Our starting design was a 63-residue minibinder that sat against a phosphoesterase from Bacillota, holding on mainly through two of its strands. The structures and binding effects you'll hear about were all model predictions, and experiments might show something different.

Here is the target: MSERILLVSDTHGRLNYFKEMLARTGKPDRLIHLGDSEGQQDEIARLAGCPVDIVRGNCDYSSDLAQDKLIEIGKYRVFLTHGHRYQVNFGIQTLKEAALLRGADIAMYGHTHVPIINQGRDVTILNPGSLTLPRQDGFAHTYILMEIDREGEAHFTLCKL

And here is the starting binder: VDYDDALTIRKYDEDGNQAALVEASRRNGELSISVESTRRIKSIIVTRDANGRIVSLRVEWEQ

A model of the two together, with the target as the first chain:
Amino acid sequence: MSERILLVSDTHGRLNYFKEMLARTGKPDRLIHLGDSEGQQDEIARLAGCPVDIVRGNCDYSSDLAQDKLIEIGKYRVFLTHGHRYQVNFGIQTLKEAALLRGADIAMYGHTHVPIINQGRDVTILNPGSLTLPRQDGFAHTYILMEIDREGEAHFTLCKL
Amino acid sequence: VDYDDALTIRKYDEDGNQAALVEASRRNGELSISVESTRRIKSIIVTRDANGRIVSLRVEWEQ
């Protein structure tokens, strides 16, 4: 395994589950936070102890965080967004179109607090859910582990605490 | 349904319709895996902790 990436989102100012995740997983090679960090972006980076990418969520009113990012993970071009600007509460089609227009292989979003791993033919669409505020009926505090193997292929695992 | 815990992975087709649903669930200590899929699945991997709680789910799709 050549790279381990943790995907998290929607921590909403409470980091006890984030710390619990890190204690379980150990330090990843990279961490991606898909928004609604509510002012804790520096503490998230400090706790992770690795390179982080954090985007601005709808609850991050006064933040300097980027709204969207396009990054590279291994061979993959990855579009990062919180998703609220792409109407993700109503489906993923607008987000998928935005990712395709940017040439992304992977789109990562948050906002809905509902985890998604949708490995599509043209683009993979991922939502780690919320570590802090999962769906009421689920109660699962979720994250996604992304692993790049020795052949450079990505594998996605939905995890919960 | 009355689960002790569960994890679900959903996959959608090009039109936004559900193409797959894979769920690992636990009820009274027993693990169940429910699969509805139009796509062929290579493997389903479920990890449990020492108390038998579900902690992860991975689906690998066939080419």

The binder's fifth strand paired backbone to backbone with the target at Leu158 and Lys160. Its first strand laid hydrophobic side chains against target Ile117 and Leu158, and hydrogen-bonded to Asn118 and Gln119. Every change was made to the binder, and each design was compared with the best so far, which I'll call the parent.

We begin with E23R, in the second strand, where Glu23 had no lasting contact with the target. The variant was annotated as affinity-enhancing in the prediction, and became the parent. Arg23 only grazed target Asp137, but trading a negative charge for a positive one near that carboxylate plausibly helped.

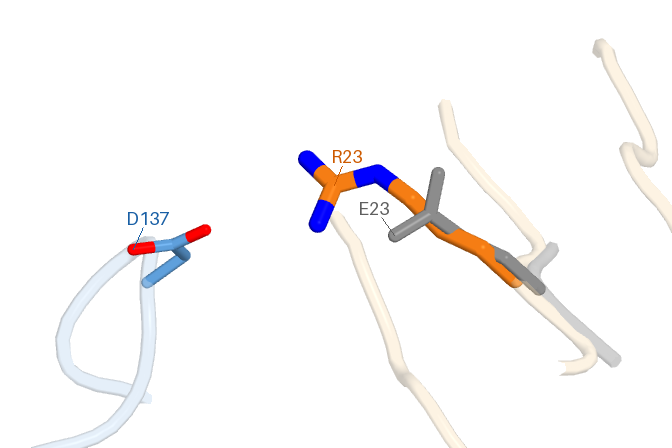
E23R is shown near target Asp137, with the old side chain gray, the new one orange and the target's residues blue. Each close-up shows one of several predicted models, with close polar atoms joined by dashes; the description keeps to bonds found in a majority of the models.

Next came R10Y, in the first strand, where Arg10 brushed target Ile116, Ile117, Asn118 and Gln136. Put simply, the binder was predicted to stick about as before, so the parent stayed. Tyr10 skimmed only Ile117 and Asn118, suggesting that the lost contacts were worth little.

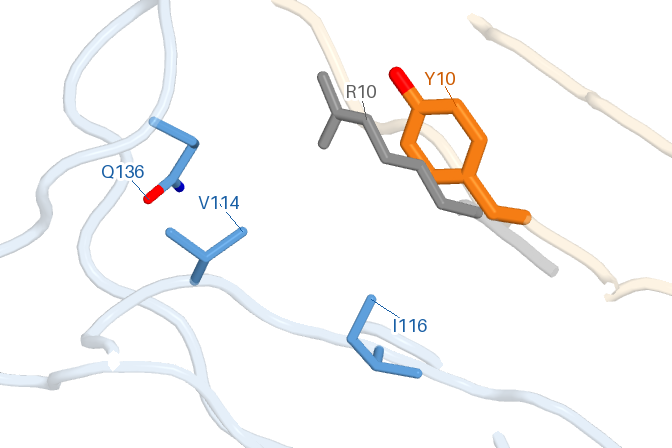
R10Y is shown with target Val114, Ile116 and Gln136.

E60M replaced a fifth-strand glutamate that hydrogen-bonded to target His155. Per the model, it probably did little to affinity, and it was not kept. Met60 found no regular partner, so that bond seemed dispensable.

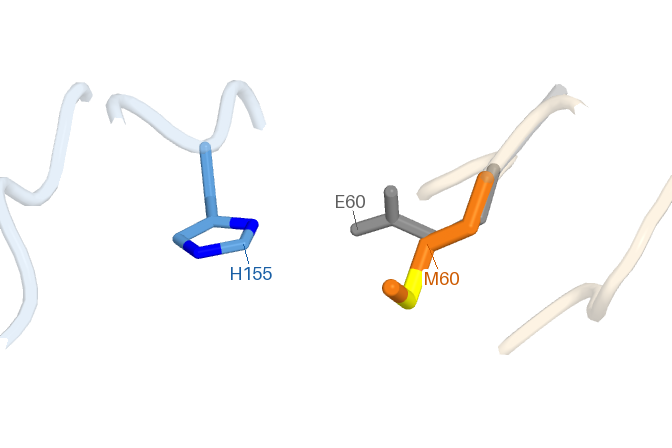
E60M is shown with target His155.

R10E reversed the charge of the arginine that lightly touched the target around Ile117 and Asn118. This variant was computed to be affinity-preserving, and the parent stood. Glu10 still brushed both residues, so charge apparently mattered little here.

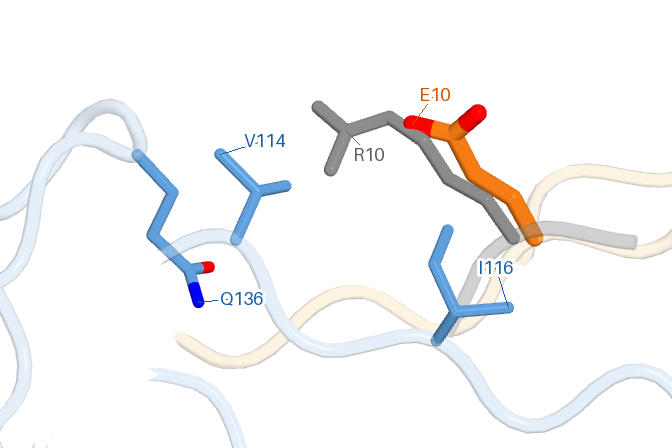
R10E is shown with target Val114, Ile116 and Gln136.

A6P altered the loop before the first strand, where Ala6 just reached target Ala140 and Lys160. Put simply, the modelled binder stuck more tightly, and this became the parent. Pro6 rested against target Gly138. Proline's ring restricts the backbone, so it may have steadied the loop while fitting closely against a residue with no side chain.

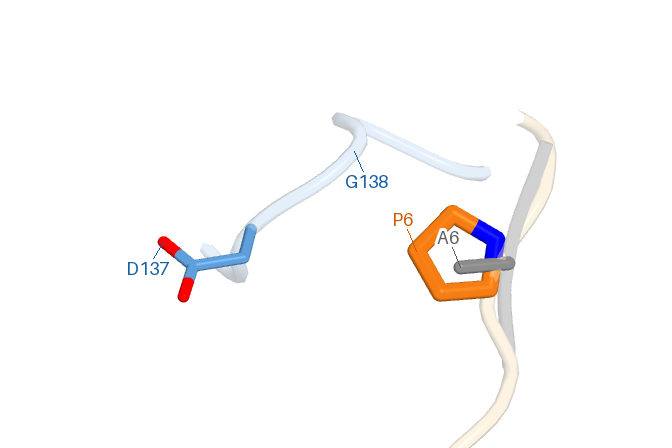
A6P is shown with target Asp137 and Gly138.

Then came L7V+I54V+V55M+L57F. Binder Leu7 had nestled against target Leu158 and Lys160, while Ile54 and Val55 made backbone hydrogen bonds to that lysine, and Leu57 to that leucine. Per the model, the combination probably lowered affinity sharply, and it was dropped. The backbone bonds survived and new contacts appeared, including Met55 against target Arg24. But binder Val7 and Ile9 no longer packed against target Leu158, and binder Arg58 lost its salt bridge to target Glu147. Looser packing was a plausible cause, though no single change could be blamed.

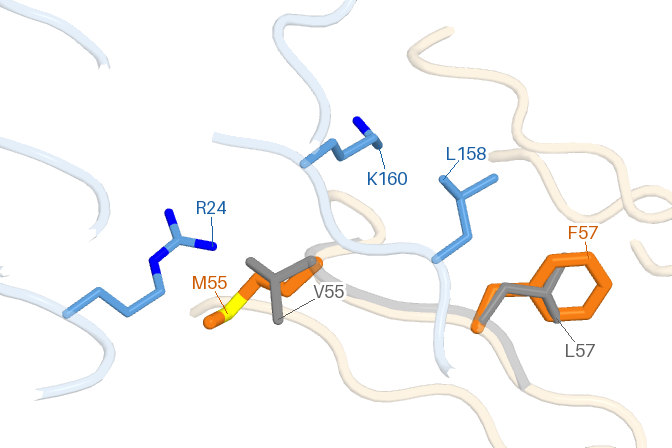
V55M and L57F are shown with target Arg24, Leu158 and Lys160.

L57I changed only the fifth-strand leucine whose backbone paired with target Leu158. The prediction marked it as affinity-preserving, and the parent stayed. Ile57 kept the pairing and leaned on Leu158, while binder Pro6 reached target Asp137 and binder Arg39 bonded to the backbone of target Gln119. Those extra contacts brought no clear benefit.

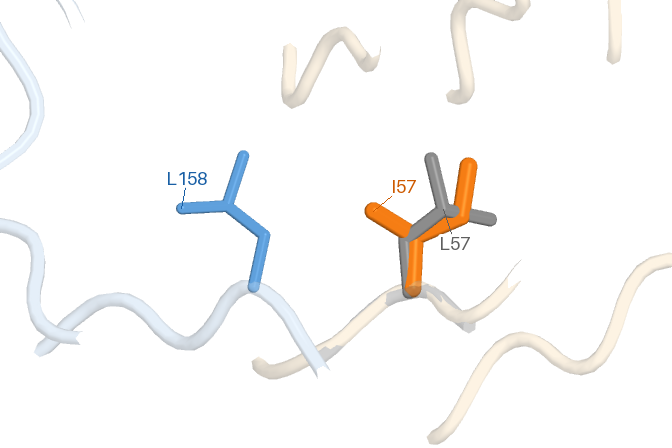
L57I is shown with target Leu158.

I54T put a polar side chain on the loop residue whose backbone bonded to target Lys160. The binder was expected to stick much as before, and the change was set aside. Thr54 made the same bond, which presumably depended little on the side chain.

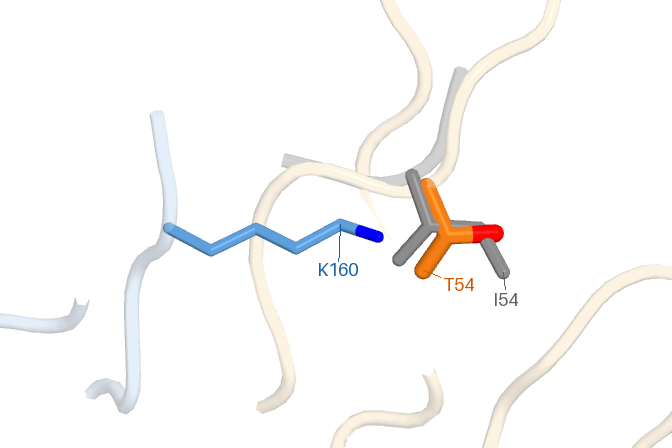
I54T is shown with target Lys160.

L7F enlarged the first-strand leucine lying against target Leu158 and Lys160. Per the model, it probably cut affinity severely, so leucine stayed. Phe7 touched both residues and target Cys159 too, so the contacts alone did not explain the loss. Perhaps the rigid ring fitted poorly in a space suited to leucine.

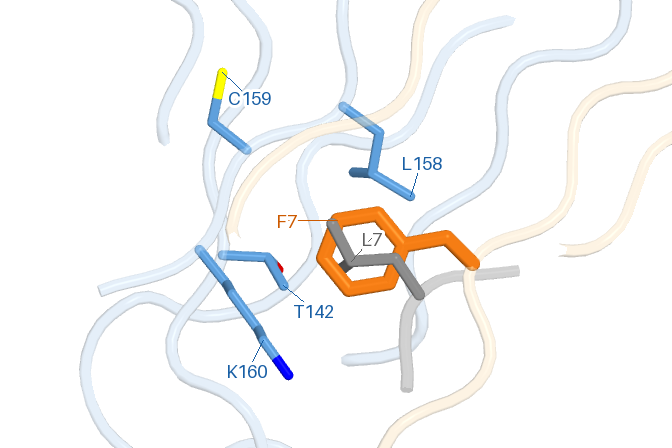
L7F is shown with target Thr142, Leu158, Cys159 and Lys160.

Now consider R10Q+Y12N+R58T+W61Y. Binder Arg10 had grazed target Ile117 and Asn118, Tyr12 had packed and backbone-bonded with target Asn118, and Trp61 had lain against target Gln119. Binder Arg58 had bridged to target Glu147 while resting on His155 and Thr157. The variant was predicted to be strongly affinity-lowering, and was discarded. It could not be placed reliably on the target. Shrinking several contacting side chains together may have removed too much support.

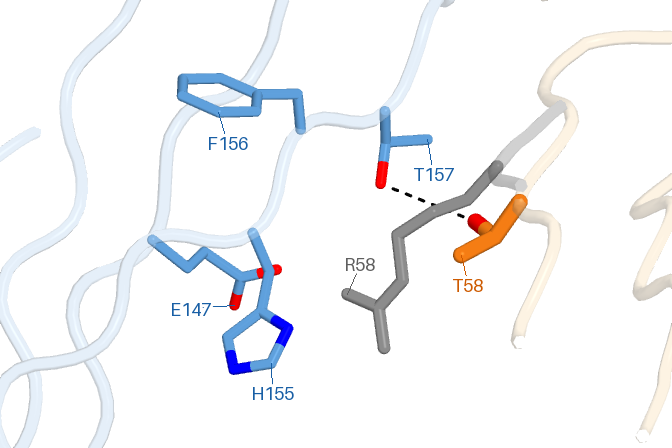
R58T is shown with target Glu147, His155, Phe156 and Thr157.

In L7D+K11F+I54R+L57F, the changes fell on Leu7, Ile54 and Leu57, which between them held target Leu158 and Lys160, and on Lys11, which bonded to the backbone of target Gln119. Put simply, this binder was predicted to stick far less tightly, and it went no further. No dependable bound arrangement emerged. Putting aspartate against a hydrophobic patch was one plausible cost, but its effect was not isolated.

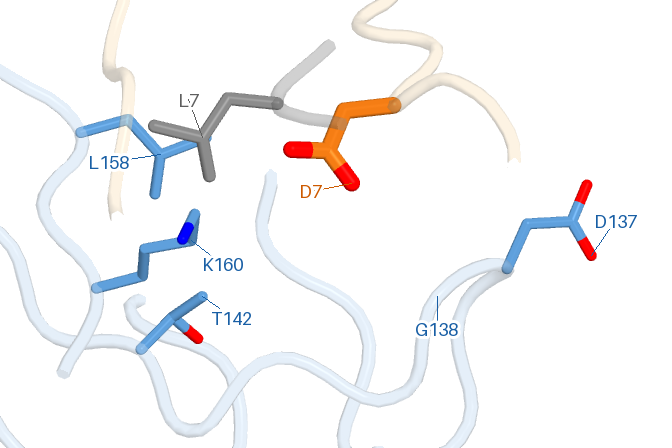
L7D is shown overlaid on the parent's pose, with target Asp137, Gly138, Thr142, Leu158 and Lys160.

I9M+R10K+K11R+L57K followed. Binder Ile9 had packed against target Ile117 and Leu158, Arg10 had brushed the target, and Lys11 and Leu57 had bonded to the backbones of target Gln119 and Leu158, respectively. Per the model, the set probably lowered affinity greatly, and the parent stood. The binder's position became uncertain. A charge at position 57 or a reshaped side chain at 9 might have disturbed the hydrophobic packing.

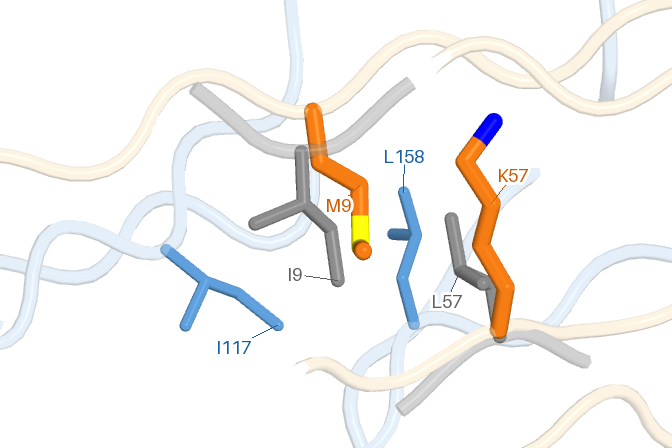
L57K and I9M are shown overlaid on the parent's pose, with target Ile117 and Leu158.

I9V trimmed one carbon from the isoleucine touching target Ile117 and Leu158. The model annotated it as affinity-lowering, and it was not kept. Val9 held on to Leu158 but lost Ile117, suggesting that isoleucine's length was needed to span both.

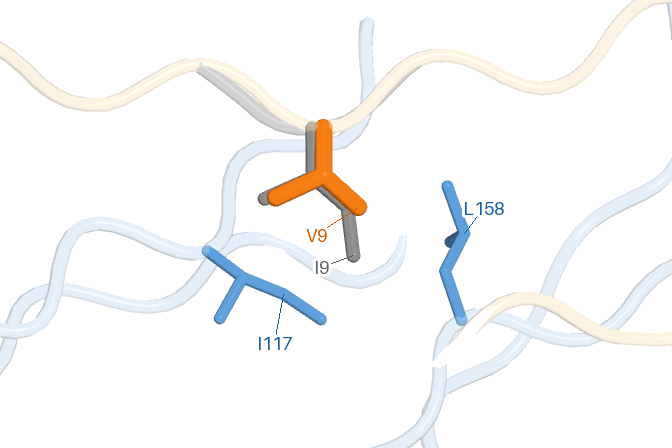
I9V is shown with target Ile117 and Leu158.

E60N returned to the glutamate bonded to target His155. The modelled binder stuck about as well as before, leaving the parent in place. Like methionine, Asn60 had no persistent contact, again implying that the bond added little.

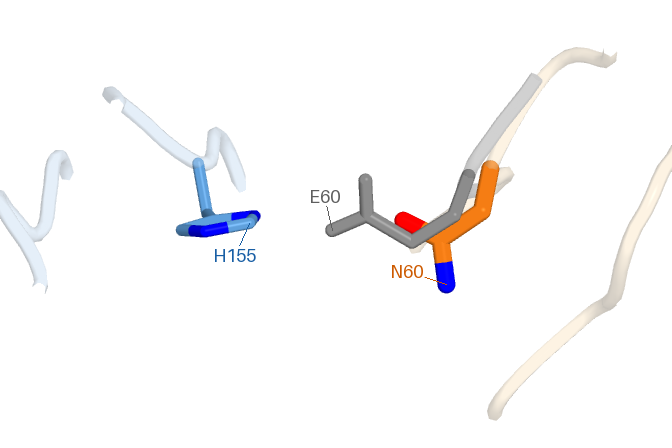
E60N is shown with target His155.

Next was R10Y+K11Q+L21V+L57I. Binder Arg10 had skimmed target Ile117 and Asn118, Lys11 and Leu57 had bonded to the backbones of target Gln119 and Leu158, and Leu21, in the second strand, had no regular target contact. Per the model, the combination probably boosted affinity, and it became the parent. Those contacts persisted, Gln11 added packing against target Asn118, and binder Arg39 bonded to the backbone of target Gln119. Val21 still made no lasting contact. Since R10Y and L57I had each been neutral in earlier parents, K11Q was a tempting explanation, but L21V or a joint effect remained possible.

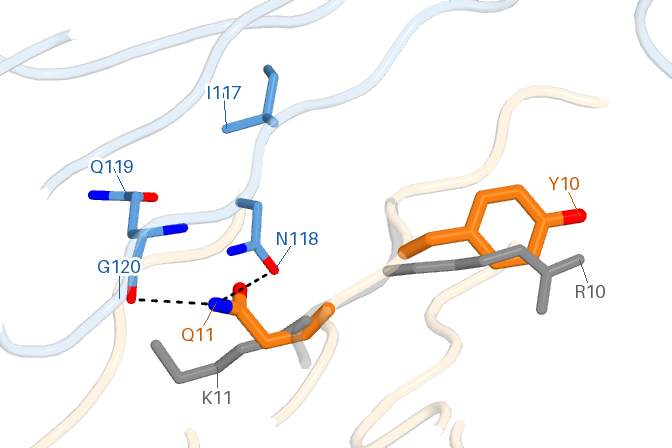
K11Q and R10Y are shown with target Ile117, Asn118, Gln119 and Gly120.

L7Y revisited the leucine against target Leu158 and Lys160. This variant was computed to be strongly affinity-lowering, and was dropped. The model found no convincing placement for it. As with phenylalanine, an aromatic ring was probably too bulky here.

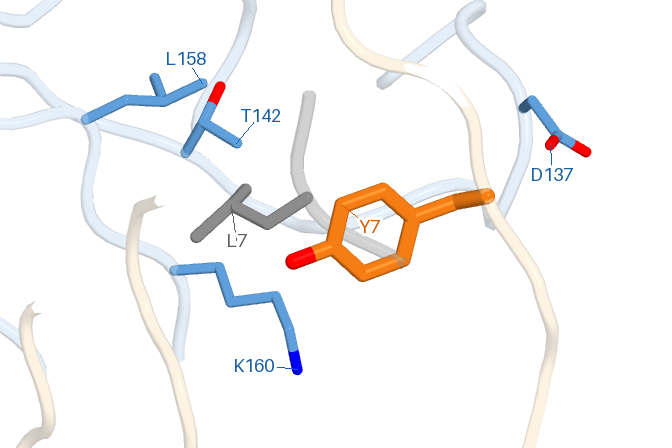
L7Y is shown overlaid on the parent's pose, with target Asp137, Thr142, Leu158 and Lys160.

Then came D5E+S56V+I57L+R58K. Binder Asp5 had formed a salt bridge with target Lys160, Ser56 had touched target Cys159, and Ile57 had paired with target Leu158. Binder Arg58 had bridged to target Glu147 and lain along His155, Phe156 and Thr157. Put simply, the binder was predicted to stick much less tightly, so the parent stayed. Glu5 kept its bridge and gained packing, and Leu57 stayed paired, but Val56 shifted to target Thr157 and binder Pro6 left target Gly138. Lys58 retained only target Thr157. Losing arginine's reach and broad charged tip may have hurt, though the other changes could have shared the blame.

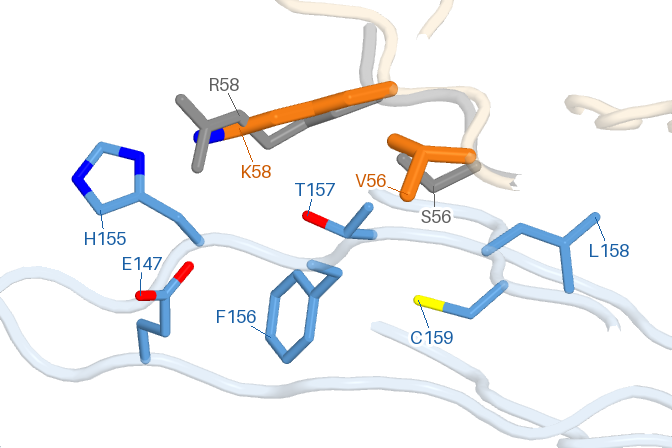
R58K and S56V are shown with target Glu147 and His155 through Cys159.

R39G removed the loop side chain bonded to the backbone of target Gln119. Per the model, it probably left affinity about the same, and it was not adopted. Gly39 made no stable contact, while binder Ile54 gained packing against target Lys160. The lost bond was apparently minor or compensated.

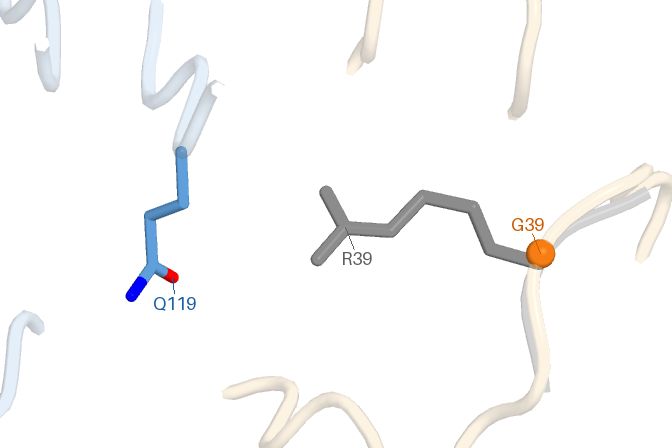
R39G is shown with target Gln119.

Q11F replaced the glutamine that rested on target Asn118 and bonded to the backbone of target Gln119. The prediction marked it as strongly affinity-lowering, and glutamine stayed. Phe11 packed against target Ile117 and Asn118 but lost the hydrogen bond, and binder Tyr12 lost its packing on that asparagine. Lysine and glutamine can both donate a side-chain hydrogen bond, which was probably what this position needed.

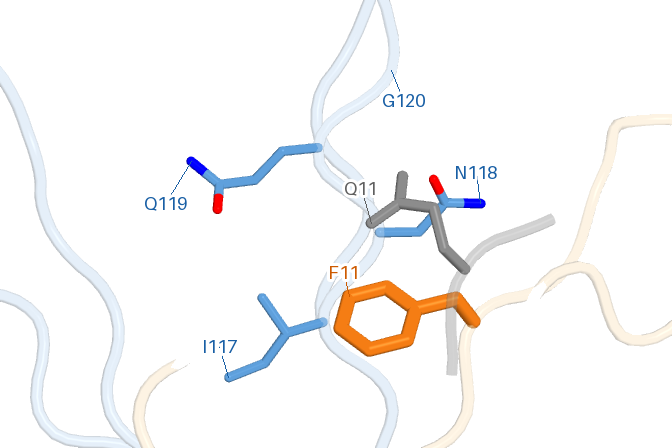
Q11F is shown with target Ile117, Asn118, Gln119 and Gly120.

So the best design overall carried A6P+R10Y+K11Q+L21V+E23R+L57I and was predicted to bind far better than the start. Its interface was modelled with confidence, and included salt bridges from binder Arg23 to target Asp137 and from binder Glu14 to target Arg121.

Here is its sequence: VDYDDPLTIYQYDEDGNQAAVVRASRRNGELSISVESTRRIKSIIVTRDANGRIVSIRVEWEQ

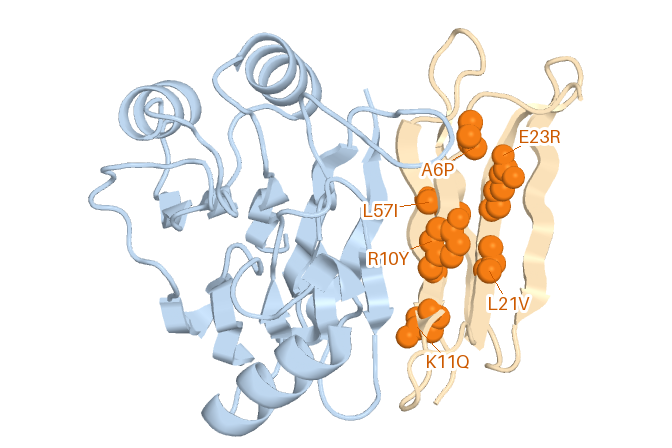
The whole final complex is shown with the target pale blue, the binder pale orange and the side chains that differ from the start as orange spheres.

What, then, did this target want? The predictions favored a binder strand paired with target Leu158 and Lys160, backed by closely sized aliphatic side chains: leucine at binder position 7 and isoleucine at 9. They favored a hydrogen-bond donor at 11 for the backbone of target Gln119, proline at 6 against target Gly138, and arginine at 23 near target Asp137. Keeping binder Arg58, Tyr12 and Trp61, with leucine or isoleucine at 57, also looked prudent, though the evidence against replacing them came only from combined changes. Binder positions 10, 39, 54 and 60 tolerated the single changes tried. What the predictions most clearly warned against was an aromatic ring at 7 or 11, or a shorter side chain at 9.